Q: The target is a DUF4864 domain-containing protein from Hyphomicrobiales.

Target sequence: MEPPLPISLEQALYLIRSTLLTLNDANRSGNYTVLHDLAAPDFQAQNSAADLGENFSDLRRRNFDLYGAALLAPQFTETPALDQNGLLRLVGYFPTKPQQIKFDLVFQVVGGQWRLIAIAVATPEAAQTAAQ

Starting minibinder: SPDRYTWDTDDYILYVKRFKMPSGEEAYRLVVRGKSGSGADFYAVILEKRFEKEKKRYLDFILENL

A: All structures and outcomes here are computed rather than measured, with each effect judged by comparing predicted interfaces.

Q: What happens with p.Met21Arg and p.Tyr43Gly in the binder?

A: Met21 only grazes target Asp42. Tyr43, on the fourth strand, lies against target Asn55, Phe56, Asp58 and Leu59, and pairs backbones with target Val121. The design ranks worse than the start, with no reliable placement on the target. Glycine probably costs packing and loosens the strand, though either mutation could be responsible.

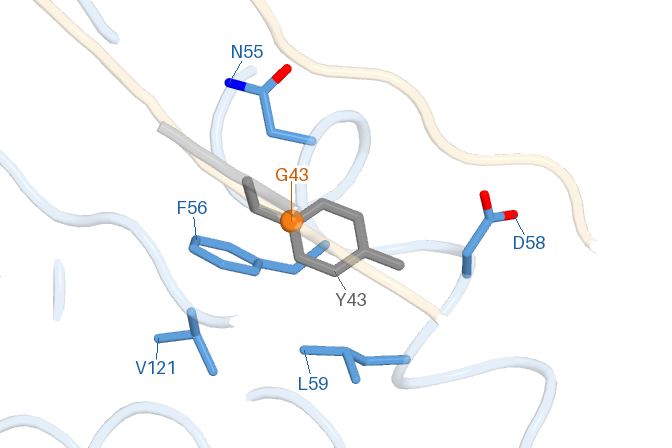
Close-up of p.Tyr43Gly, with the old side chain gray, the new residue orange, and target Asn55, Phe56, Asp58, Leu59 and Val121 blue. In every panel, a dashed line is a polar contact in that particular model; some don't hold up in repeat predictions, and the text doesn't count them.

Q: And p.Tyr58Phe?

A: Tyr58, on the binder's helix, rests on target Ala120. The modelled interface deteriorates sharply, and the pose becomes uncertain. Only a hydroxyl is removed, and the starting contacts don't explain so large a loss.

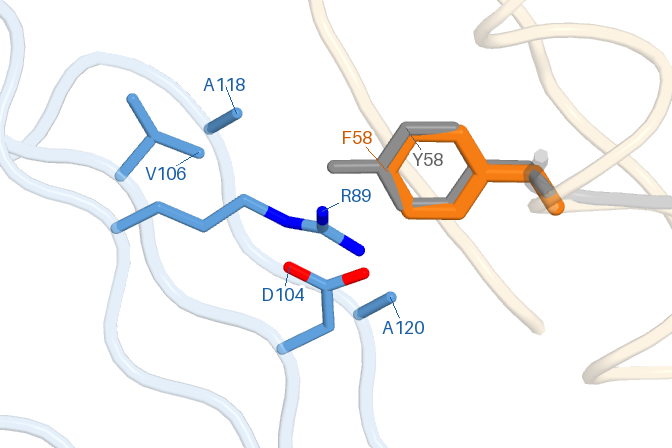
The site of p.Tyr58Phe, with target Arg89, Asp104 and Ala120.

Q: What does p.Arg57Leu do?

A: Arg57, also on the helix, forms salt bridges with target Glu78 and Asp104 and lies against target Arg89 despite their shared charge. This design comes out far behind in the prediction, without a dependable pose. Losing both salt bridges may matter in the starting design.

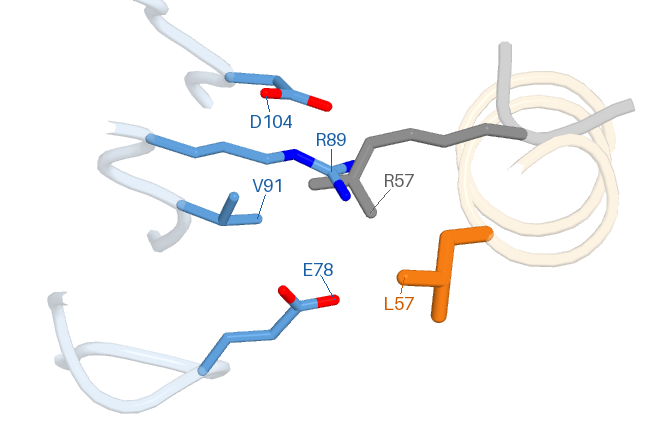
The mutation p.Arg57Leu beside target Glu78, Arg89 and Asp104.

Q: How about a polar residue there, p.Arg57Asn?

A: The same salt bridges are at stake. It ranks worse, again with no trustworthy placement, so the start remains the best design so far. Asparagine can form hydrogen bonds but is probably too short to reach arginine's partners.

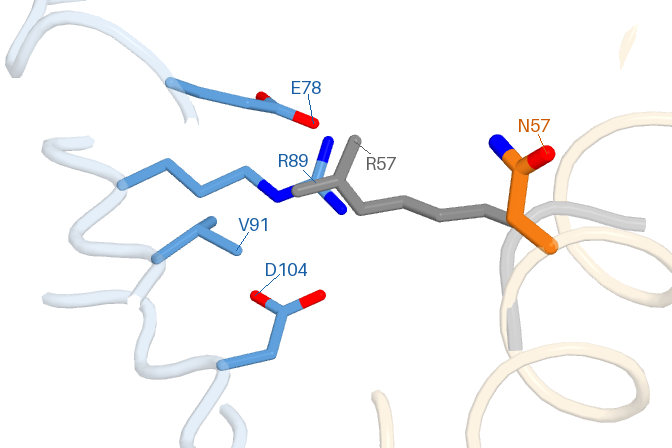
The mutation p.Arg57Asn beside target Glu78, Arg89 and Asp104.

Q: What comes of p.Tyr43Ile?

A: Besides its packing, Tyr43 hydrogen-bonds to target Asp58 and the backbone of target Leu59. The modelled interface improves, making this the best design so far. Ile43 nestles against target Phe43, Leu52 and Asn55, and its backbone partner changes from target Val121 to Ile119, implying a shift in strand register. Binder Arg33 gains a salt bridge to target Glu54 and a hydrogen bond to target Asn55. Isoleucine favors strands and likely suits this largely hydrophobic patch.

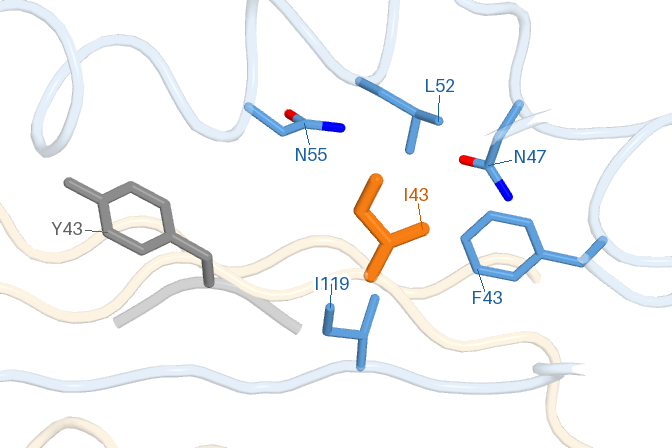
View of p.Tyr43Ile, the old binder laid onto the new pose, with target Phe43, Leu52, Asn55 and Ile119.

Q: With Ile43 kept, what about p.Phe19Val plus p.Arg57Ile?

A: Phe19 leans on target Gln46, and Arg57 still bridges target Glu78 and Asp104. The pair ranks far worse and is dropped. No convincing pose emerges; both side chains get shorter and may lose their partners, but their effects can't be separated.

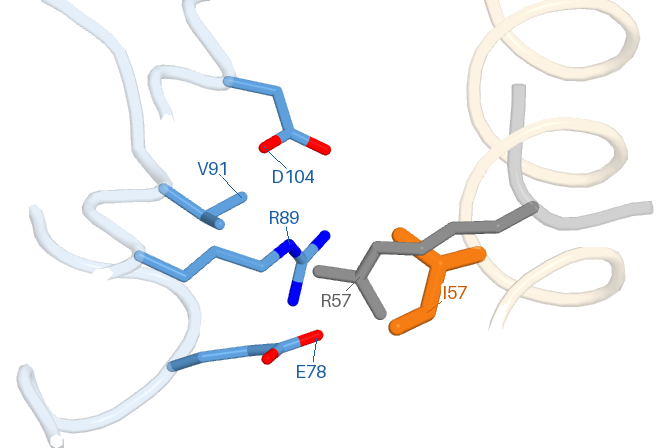
The site of p.Arg57Ile, with target Glu78, Arg89 and Asp104.

Q: How does p.Phe42Val fare?

A: Phe42, on the fourth strand, sits on target Ala120. The mutation is predicted to stabilize the complex greatly and is carried forward. Val42 keeps that contact, while binder Ile43 adds target Phe56 and binder Val45 adds target Asp42, although binder Arg33 loses target Glu54. A smaller, strand-favoring side chain plausibly lets the paired strands settle together.

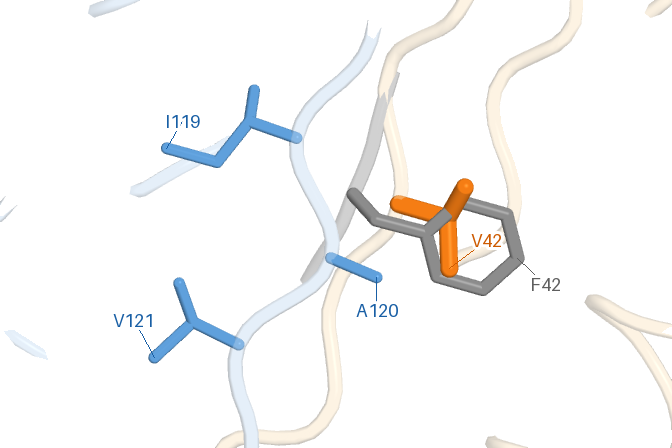
Close-up of p.Phe42Val with target Ile119, Ala120 and Val121.

Q: And p.Arg29Met?

A: Arg29, on the third strand, touches and hydrogen-bonds to target Gln46 and Asn47. The ranking hardly moves, so arginine stays. Met29 retains only the packing against target Gln46, suggesting those hydrogen bonds add little.

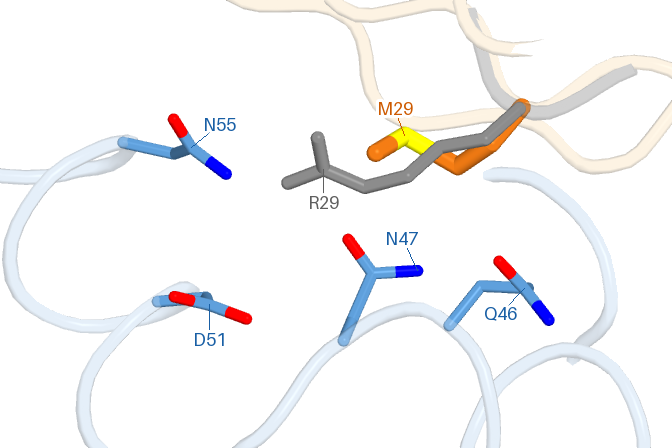
Close-up of p.Arg29Met with target Gln46 and Asn47.

Q: What is the effect of p.Arg50His?

A: Arg50, on the helix, makes a salt bridge to target Asp83 but sits near the positive target Arg89. The prediction is about level, and the mutation isn't kept. His50 hydrogen-bonds to target Asn85, so the lost attraction may be offset by that bond and less repulsion.

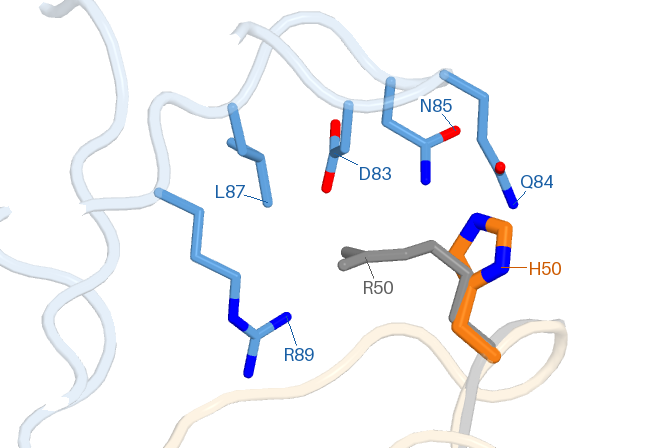
The mutation p.Arg50His among target Asp83, Asn85 and Arg89.

Q: What about combining p.Arg29Leu and p.Arg57Met?

A: Arg29 bonds to target Gln46 and Asn47, and Arg57 to target Glu78 and Asp104. This design roughly ties with the best design so far, which stands. Leu29 rests on target Gln46 and Met57 on target Arg89. The salt bridges from position 57 thus look dispensable here, perhaps because methionine is long enough to preserve packing, or because the improved strand makes the design more tolerant.

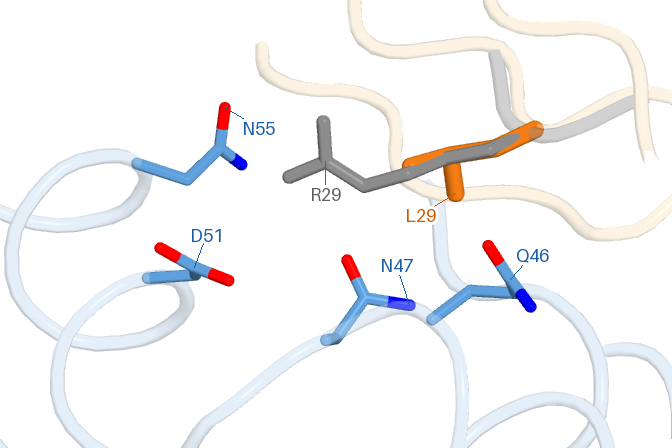
The site of p.Arg29Leu, with target Gln46 and Asn47.

Q: And p.Pro22Ser together with p.Arg50Asp?

A: Pro22, in a loop, just brushes target Asp42, while Arg50 lies near target Asp83 and Arg89. The pair comes out ahead in the prediction, and both are kept. Ser22 hydrogen-bonds to target Asp42 through backbone and side chain. Asp50 hydrogen-bonds to target Asn85, which binder Leu47 now touches too. Serine offers donors that proline lacks, and aspartate removes a positive charge beside target Arg89; either or both could explain the gain.

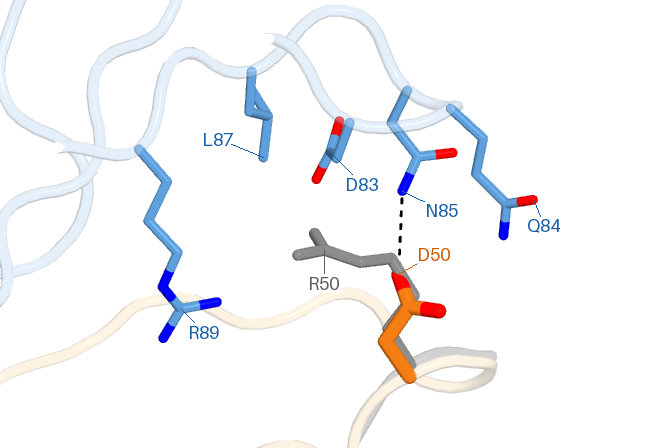
The mutation p.Arg50Asp among target Asp83, Asn85 and Arg89.

Q: What does p.Met21Asp change?

A: Met21 now lies against target Asp42. The modelled interface is about as good as before, and methionine stays. Asp21 brings two negative charges close together, and the contacts don't show why that is tolerated.

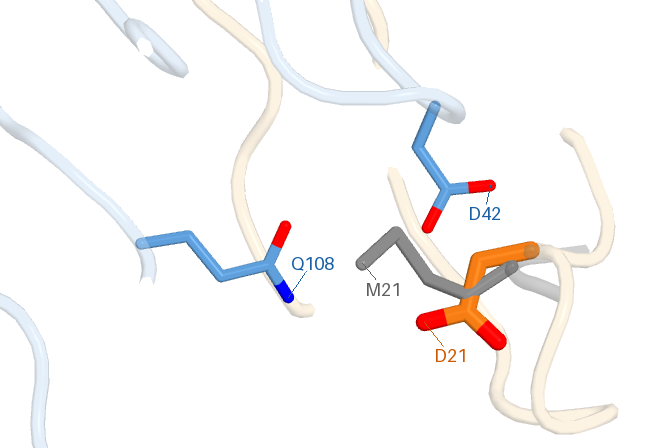
Close-up of p.Met21Asp with target Asp42 and Gln108.

Q: How does p.Arg33Lys compare?

A: In the best design so far, Arg33 touches target Asn55 and again forms a salt bridge with target Glu54. The two designs rank alike, so arginine remains. Lys33 keeps target Asn55 and hydrogen-bonds to the backbone of target Glu54, apparently a fair exchange between long, positive side chains.

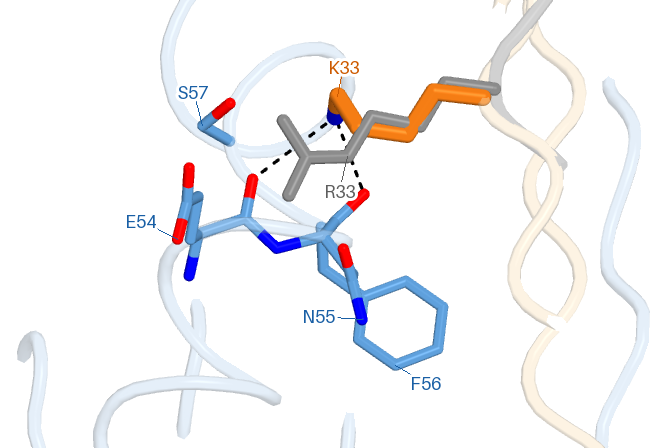
The site of p.Arg33Lys, with target Glu54 and Asn55.

Q: What happens with p.Asp41Val?

A: Asp41, on the fourth strand, sits against target Phe56 and pairs backbones with target Val121. The design ranks better and becomes the best design so far. Val41 keeps both contacts, and a nonpolar side chain probably suits the aromatic ring better than a charge does. Elsewhere, binder Arg33 gains a salt bridge to target Asp58, while binder Glu64 loses one to target Lys102.

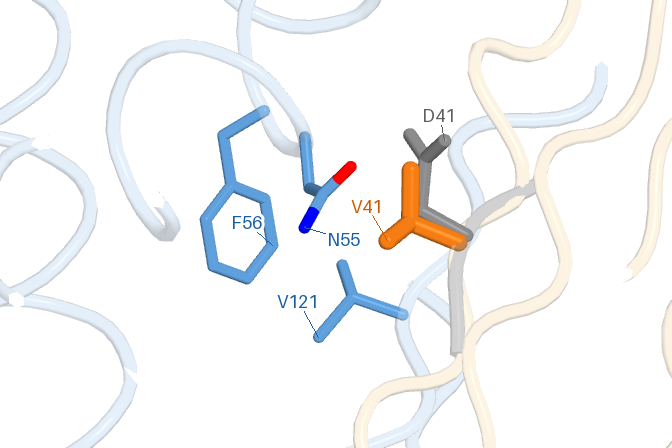
Close-up of p.Asp41Val with target Asn55, Phe56 and Val121.

Q: And p.Arg57Tyr?

A: Arg57 still contacts target Glu78, Arg89 and Asp104. Predicted stability is essentially unchanged, and arginine is retained. Tyr57 lies against target Arg89 and Asp104 and hydrogen-bonds to the latter. As with methionine, reach may count for more than charge.

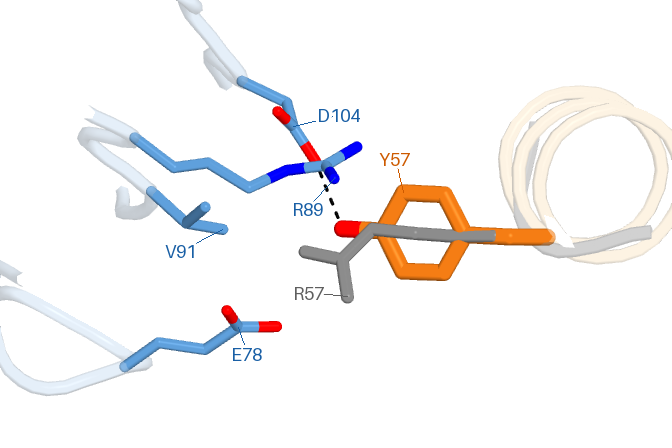
The mutation p.Arg57Tyr beside target Glu78, Arg89 and Asp104.

Q: What about p.Gly37Lys with p.Ile43Phe?

A: Gly37, in a loop, hydrogen-bonds through its backbone to target Arg62, and Ile43 contacts target Phe43, Leu52, Asn55 and Phe56. The design comes out about even, and neither mutation is kept. Lys37 preserves the backbone bond, while binder Phe43 keeps isoleucine's partners and adds target Asn47 and Asp51. The patch seems to have room for a ring, without evident benefit in this pairing.

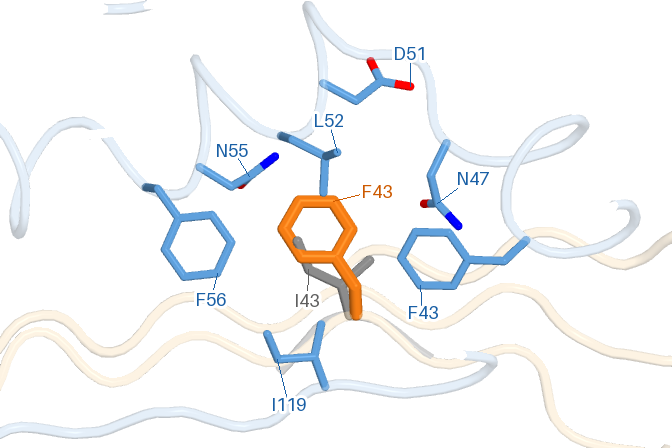
View of p.Ile43Phe with target Phe43, Asn47, Asp51, Leu52, Asn55 and Phe56.

Q: Which design is best overall?

A: The one carrying p.Pro22Ser, p.Asp41Val, p.Phe42Val, p.Tyr43Ile and p.Arg50Asp. It ranks far better than the start, and its interface is predicted with confidence.

Its sequence: SPDRYTWDTDDYILYVKRFKMSSGEEAYRLVVRGKSGSGAVVIAVILEKDFEKEKKRYLDFILENL

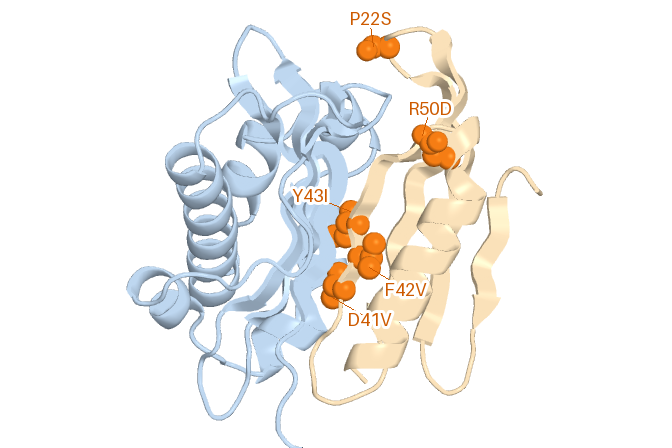
The whole final complex, target pale blue and binder pale orange, with side chains that differ from the start as orange spheres.

Q: So what does this target want from a binder?

A: The predictions favor a strand that pairs with the target's backbone at Ile117, Ile119 and Val121, with branched hydrophobic side chains at binder positions 41 to 43. Binder Val41 meets target Phe56, Val42 meets target Ala120, and Ile43 fills the patch around target Phe43 and Leu52.

On the binder's helix, they favor tyrosine at 58 and a side chain at 57 long enough to lie against target Arg89. Binder Ser22 and Asp50, which hydrogen-bond to target Asp42 and Asn85 respectively, are favored as a pair. Binder positions 21, 29 and 33 tolerate the substitutions tried.

The predictions argue against aspartate at binder position 41, phenylalanine at 42 or 58, tyrosine at 43, and leucine or asparagine at 57. Glycine at 43 and isoleucine at 57 are also suspect, though each appears only alongside another mutation.